Side-chain swaps in a minibinder against a bacterial CASTOR ACT domain protein

The starting design was a 63-residue minibinder that sat against its target, a bacterial CASTOR ACT domain-containing protein, mainly through an N-terminal loop, a helix and a strand. All structures and binding effects described here were computed, not measured.

Target sequence: MKLHLMGHPQDLAIVRLDPDTTPDWDFRVGPFATITWTDTETSVVTLAAAVPPGLRTEGPFRAVEVAGPLEFGMYGVMAQILGPLVDARISVLAMSTFDTDWILVQSHELEAAAQAWRRGGLIYTATTLFGSTA

Starting binder: RDLNRSLEELHEFAKRVAKRRYKDYGIKNFKMETRQSDGSFVVVESNNGKFYSKPYPADYYLR

Predicted structure:
């Protein structure tokens, strides 16, 4: 059964904060947000538009969600997703959550990633928001 | 290798995804385009929860 990937229309950013730092803004917004702590940094993925000015950031990225089908005991899901991107030489950040997997690609590479996924036999959904009717 | 979905199956999948965006992600006004490798695709629009969808066969935009 073919995997289905769902592209989210919002730009995200990765913010580097000092270790043991708690973000002082509402970063839990948009389709996908994370906070990761290590001994050397606090790293936040969040909606790019929500990030206060002046912070050390990378981006923009677009989030791609594995929408299905995901079956109990399924193997090689991430390999199926990432393999076509290796061939296309597209860098990604991959993250698993309780419910599913998420892939971040640079915003300017999303169209090429979508083409690579479709050529690899995956179904890809692109989303565009309306202006005044959003 | 992998078989493409029939246009009918793709249409039903696309409608489910659109309803999830509206219901679960709170995105009310959007256009979705779901494509597979044979060139067939489905467009789904939501205008504040009023959905419109249309399937397009593989030869709609020739490749």
């Amino acid at each position: 059964m073919k995997l289905h990937l769902m592209g989210h229309p919002q730009d995200l950013a990765i913010v580097r904060l000092d270790p043991d730092t708690t973000p002082d803004w509402d970063f839990r917004v948009g389709p996908f947000a994370t906070i990761t702590w290590t001994d050397t940094e606090t790293s936040v993925v969040t909606l790019a538009a929500a990030v206060p000015p002046g912070l050390r950031t990378e981006g923009p990225f677009r989030a791609v969600e594995v929408a299905g089908p995901l079956e109990f005991g399924m193997y090689g899901v991430m390999a199926q997703i990432l393999g076509p991107l290796v061939d296309a030489r597209i860098s990604v950040l991959a993250m698993s959550t309780f419910d599913t997997d998420w892939i971040l690609v640079q915003s300017h590479e999303l169209e090429a990633a979508a083409q690579a996924w479709r050529r690899g036999g995956l179904i890809y959904t692109a989303t565009t928001l309306f202006g005044s009717t959003a | 290798r992998d078989l493409n979905r029939s246009l009918e199956e793709l249409h039903e999948f696309a409608k489910r995804v659109a309803k999830r965006r509206y219901k679960d992600y709170g995105i009310k006004n959007f256009k979705m385009e779901t494509r597979q490798s044979d060139g067939s695709f489905v467009v789904v629009e939501s205008n504040n929860g009023k959905f419109y969808s249309k399937p397009y066969p593989a030869d709609y935009y020739l490749r």

The binder's first strand ran alongside the target's backbone, with binder Asn29, Lys31, Glu33 and Arg35 making main-chain hydrogen bonds to target Phe130, Thr128, Ala126 and Tyr124, respectively. The helix lay across the target's strands, where binder Val17 met target His4 and Met6, and binder Arg20, Arg21 and Tyr25 made polar contacts around target His8 and Glu65. In the loop, binder Leu3 and Asn4 hydrogen-bonded to target Lys2. Each variant was built on the best design so far, the incumbent, and compared with it.

1. Arg21Lys with Gln36Ser gave weaker predicted binding. In the starting helix, Arg21 lay against target Met6 and Thr127 and hydrogen-bonded to His8, Thr127 and the Gly7 backbone, while binder Gln36, on the first strand, only grazed target Lys2 and Arg118. The variant could not be placed reliably, so its contacts are unknown. Lysine lacks arginine's broad, flat tip and may have covered this patch less well, but the two swaps cannot be separated. The starting design remained the incumbent.

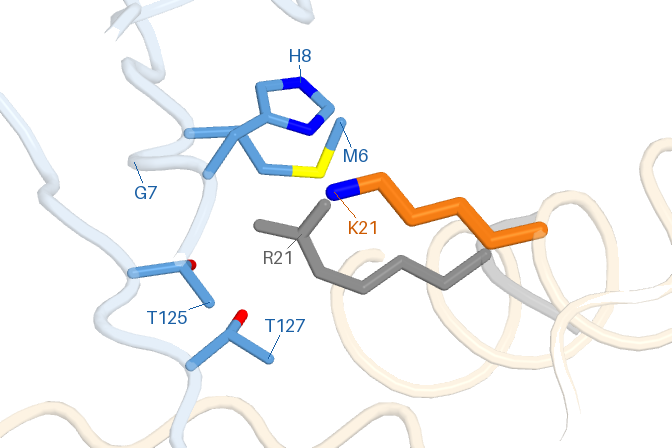
Arg21Lys laid onto the earlier design's pose, with the old side chain gray, the new one orange, and target Met6, Gly7, His8 and Thr127 blue. Dashes in these pictures mark polar contacts in a single prediction; the discussion ignores those that don't recur across predictions.

2. Arg5Trp with Arg20Lys made a better predicted binder. In the binder's loop, Arg5 had rested on target Ile123, and Trp5 covered both Ile123 and Lys2. An indole offers a wide surface to a branched aliphatic side chain and to the stem of a lysine, which may explain the gain. On the helix, Lys20 made no lasting contact where Arg20 had formed a salt bridge with target Glu65. Binder Leu10 also lost target Ile123, binder Val17 lost target Met6, and binder Arg21 lost its hydrogen bond to target Thr127. Neither swap was tested alone, and both were carried forward in the new incumbent.

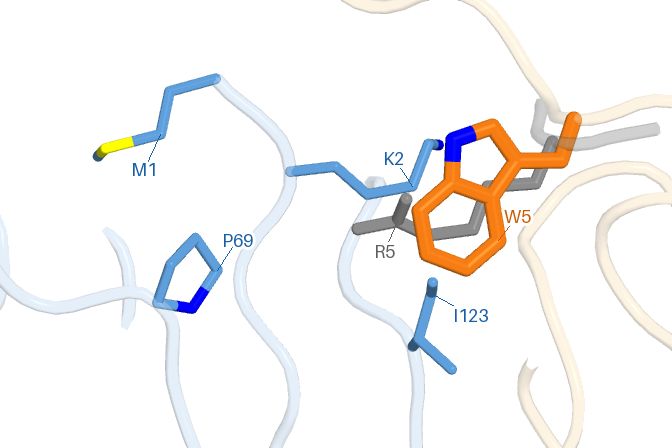
Arg5Trp beside target Met1, Lys2, Pro69 and Ile123.

3. Glu33Val was predicted to diminish binding sharply. Glu33 sat in the middle of the binder's first strand, paired through its backbone with target Ala126, and with valine there the complex had no dependable arrangement. Valine usually suits strands and carries the same backbone groups, so that contact does not explain the loss. Glutamate was retained.

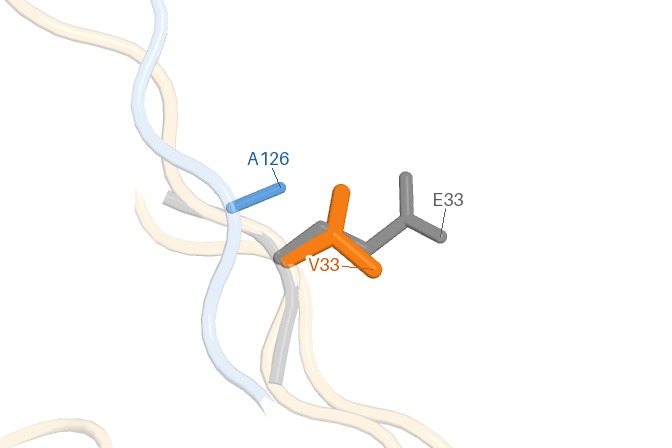
Glu33Val superimposed on the earlier design's pose, next to target Ala126.

4. Asp2Tyr with Asn29Phe had a negative predicted effect. In the binder's loop, Asp2 had only brushed target Lys2, whereas Tyr2 settled against target Met1. At the start of the strand, Phe29 kept both the backbone pairing and the packing that Asn29 had with target Phe130, and binder Phe30 gained contact with target Thr127. The added contacts thus brought no net benefit, and they do not reveal which swap was costly. Both were dropped.

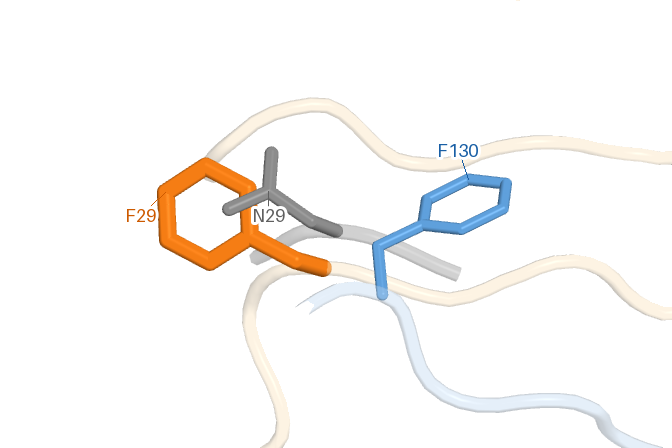
Asn29Phe beside target Phe130.

5. With Phe30Met and Gln36Glu, predicted binding was far weaker. Binder Phe30 had leaned on target Leu129, while Gln36, further along the same strand, was only fleetingly near target Lys2, Arg118 and Ile123. No trustworthy placement emerged for the variant. Trading a rigid ring for a flexible chain may have loosened the hydrophobic packing, although the new charge at position 36 could also have contributed. The incumbent stood.

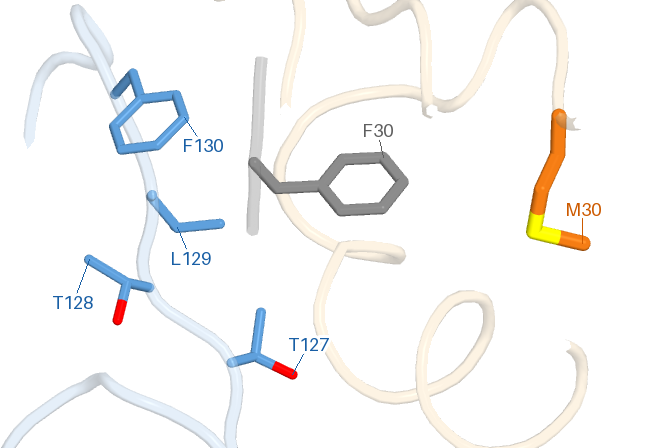
Phe30Met laid onto the earlier design's pose, with target Thr127, Thr128, Leu129 and Phe130.

6. Phe13Ile produced a much poorer predicted binder. Phe13 reached from the binder's helix to target His4, and the isoleucine variant's position on the target was uncertain. Isoleucine is also hydrophobic, but it is shorter, branches close to the backbone and has no flat face to offer a histidine ring. Shape and reach therefore probably mattered here, and Phe13 stayed.

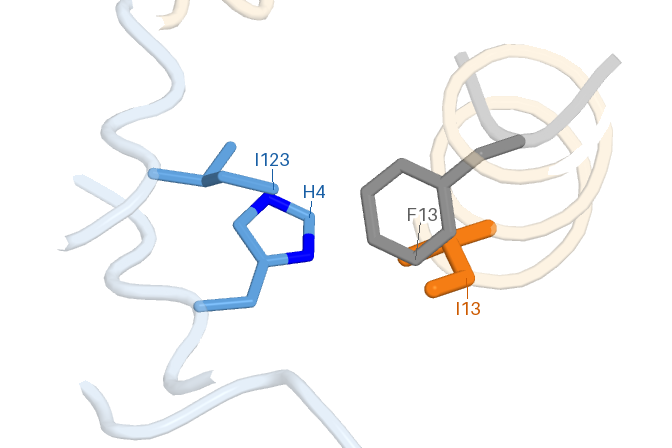
Phe13Ile with target His4 and Ile123.

7. The predicted effect of Glu33Ala was strongly negative. As with valine, there was no reliable model in which to check the backbone pairing with target Ala126. Since a small side chain failed as well as a branched one, crowding seems a less likely cause than the loss of something glutamate supplied. The swap was discarded.

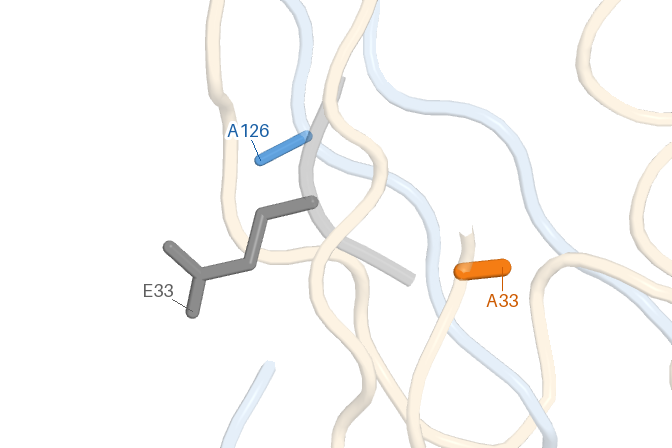
Glu33Ala overlaid on the earlier design's pose, near target Ala126.

8. Asp2Ser with Thr34Val was predicted to diminish binding greatly. Thr34, on the binder's strand, had hydrogen-bonded to target Thr125, while binder Asp2 hardly reached target Lys2. The variant had no well-defined position on the target. Valine has nearly the shape of threonine but no hydroxyl, so losing that polar contact is a plausible cause, though the accompanying swap prevents a firm assignment. Neither was kept.

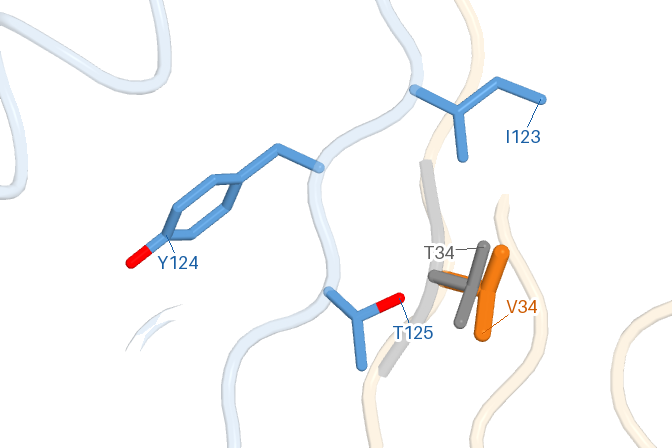
Thr34Val alongside target Ile123, Tyr124 and Thr125.

9. Ser37Thr left predicted binding about the same. In the loop after the binder's first strand, Ser37 had made only glancing contact with target Arg118 and Gly121, and Thr37 formed a hydrogen bond to the Arg118 backbone. A bond at the rim of an interface often just replaces one to water, which may be why it counted for little. The incumbent kept Ser37.

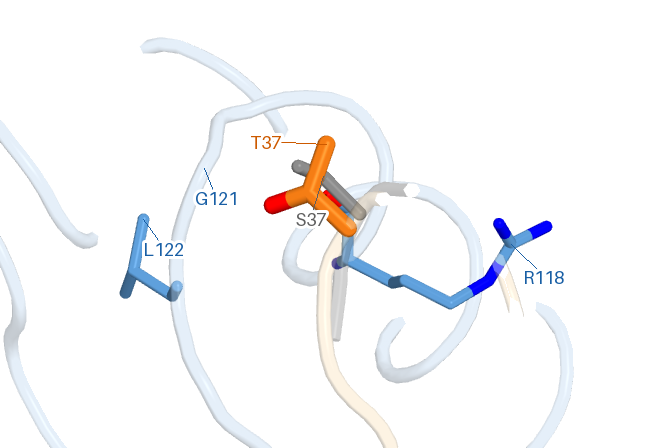
Ser37Thr near target Arg118, Gly121 and Leu122.

10. Asn29Leu gave a poorer predicted binder. Like asparagine, binder Leu29 paired with the backbone of target Phe130 and lay against that residue, so the contacts offer no explanation. Because this swap came alone, it suggests that Asn29Phe may have contributed to the loss in variant 4. A small polar residue perhaps suited the entry to the strand better, despite the aromatic neighbour. Asn29 was retained.

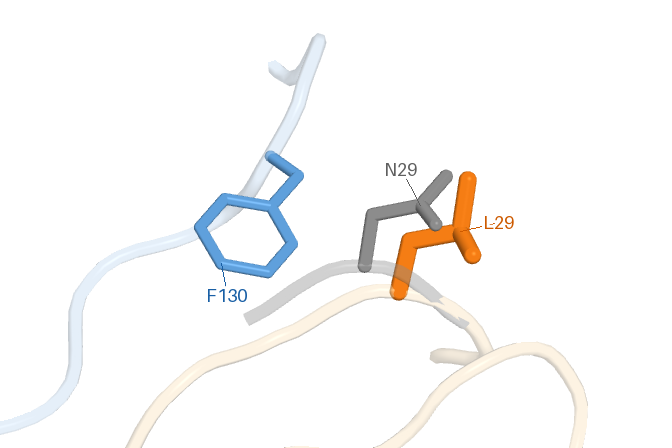
Asn29Leu next to target Phe130.

11. Predicted binding was weaker with Arg21Leu. In the incumbent's helix, Arg21 rested on target Met6, and Leu21 touched both Met6 and Thr127. Elsewhere, binder Val17 regained target Met6, binder Lys20 formed a salt bridge with target Glu65, and binder Tyr25 met target Pro31. These gains do not account for the decline. Leucine may have lacked the reach or the polar end suited to this partly polar patch, and it was not carried forward.

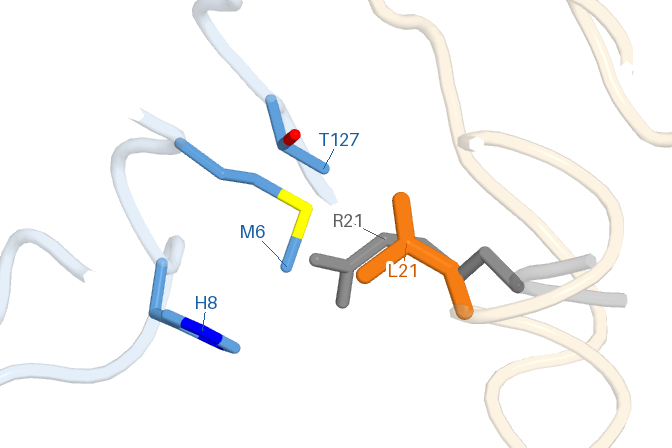
Arg21Leu with target Met6, His8 and Thr127.

12. Leu3Gln with Asn29Val was predicted to diminish binding. Binder Gln3 preserved the loop's backbone hydrogen bond to target Lys2, and binder Val29 preserved the pairing and packing with target Phe130, so again the contacts showed no cause. The loop swap may have played a part, but phenylalanine, leucine and valine at position 29 had now all appeared in losing variants. The incumbent was unchanged.

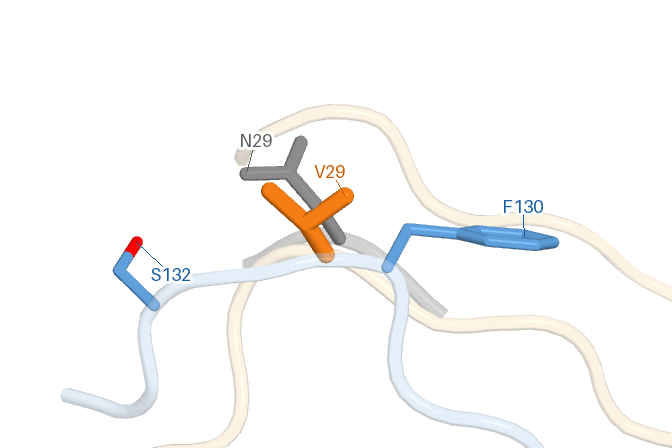
Asn29Val beside target Phe130 and Ser132.

13. Glu33Leu made a far poorer predicted binder. Where glutamate had paired with target Ala126, leucine left the binder without a convincing placement, even though it is closer to glutamate in length than valine or alanine. All three swaps removed the carboxylate, which may have supported the binder's own fold or its charge balance. That remains an inference, since the only target contact seen was through the backbone. Glu33 stayed.

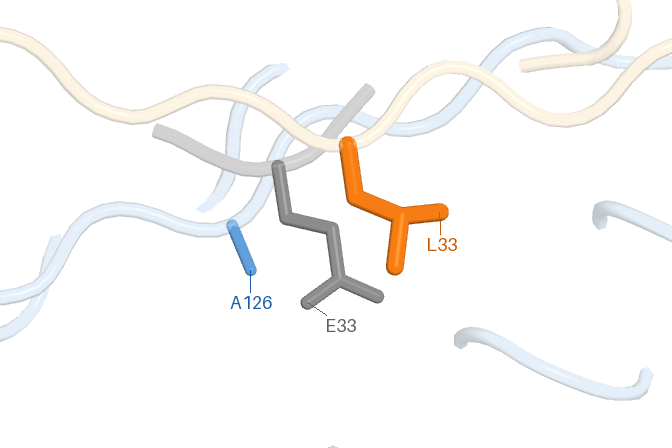
Glu33Leu laid onto the earlier design's pose, beside target Ala126.

14. Arg35Phe made predicted binding far stronger. Near the end of the binder's first strand, both residues paired with the backbone of target Tyr124 and lay against target Arg118. The partners were the same, so the gain probably came from the chemistry of the contact. The swap removed a positive charge from beside Arg118 and supplied an aromatic face, which can pack along an arginine or attract its charged tip through a cation–π interaction. This variant became the incumbent.

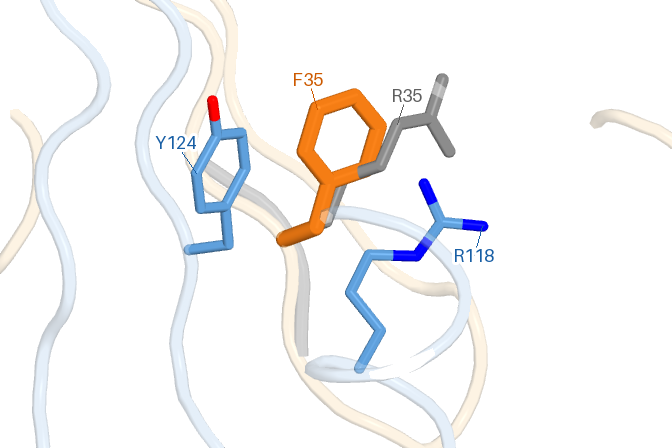
Arg35Phe with target Arg118 and Tyr124.

15. The predicted effect of Asp24Arg was roughly neutral. Neither residue at this position on the binder's helix held a contact with the target, although binder Val17 regained target Met6 in the variant. The charge reversal was presumably tolerated because it lay away from the interface. Asp24 remained in the incumbent.

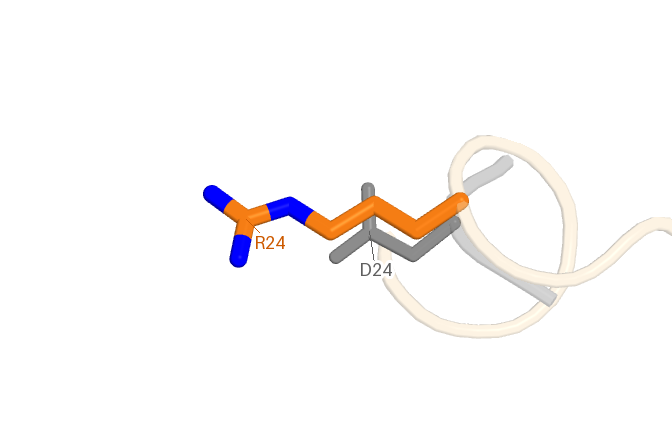
Asp24Arg on the binder, with no target residue close enough to be drawn.

16. Arg21Tyr was predicted to boost binding. In the incumbent, Arg21 lay on target Met6 and formed a salt bridge with target Glu65. Tyr21 gave up the salt bridge and covered both Met6 and Thr127, while binder Trp5 gained target Leu70 and binder Tyr25 gained target His8 and Pro31. Leucine had also reached Met6 and Thr127, on an earlier incumbent, and fared worse, so touching them was apparently not enough. Tyrosine shares with arginine a long reach, a flat group and a polar end, a combination that leucine and lysine lack and that may suit this patch. The swap was kept.

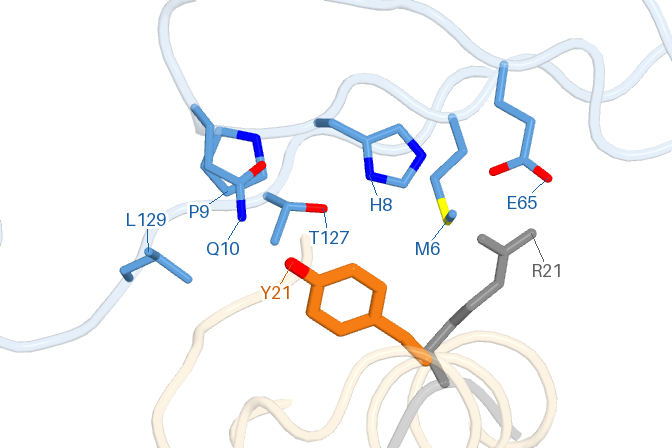
Arg21Tyr among target Met6, His8, Pro9, Gln10, Glu65, Thr127 and Leu129.

The best design overall was variant 16, which carried Arg5Trp, Arg20Lys, Arg21Tyr and Arg35Phe. It was a far better predicted binder than the starting design, and its interface was modelled with confidence.

Final binder: RDLNWSLEELHEFAKRVAKKYYKDYGIKNFKMETFQSDGSFVVVESNNGKFYSKPYPADYYLR

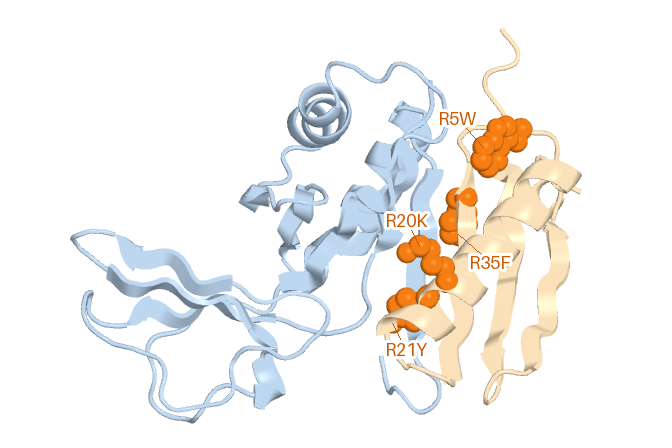
The whole final complex, with the target pale blue, the binder pale orange and the side chains that differ from the start as orange spheres.

Against this target, the predictions favored a binder strand paired with the backbone from target Tyr124 to Phe130, with a particular mix of side chains along it. The clearest preferences were for an aromatic ring at binder position 35, against target Arg118, and for glutamate at 33. Asparagine was preferred at 29. Binder Phe30 on target Leu129 and binder Thr34 bonded to target Thr125 also looked worth preserving, though that evidence came from paired swaps.

Outside the strand, the predictions favored broad aromatic side chains: binder Phe13 on target His4 and Leu70, binder Tyr21 on target Met6 and Thr127, and probably binder Trp5, which was introduced only together with Lys20, on target Lys2, Leu70 and Ile123. The swaps at binder positions 24 and 37 made little difference. Hydrophobicity alone was a poor guide, as the predictions argued against nonpolar replacements at binder positions 29 and 33, and against shorter aliphatic side chains at 13 and 21.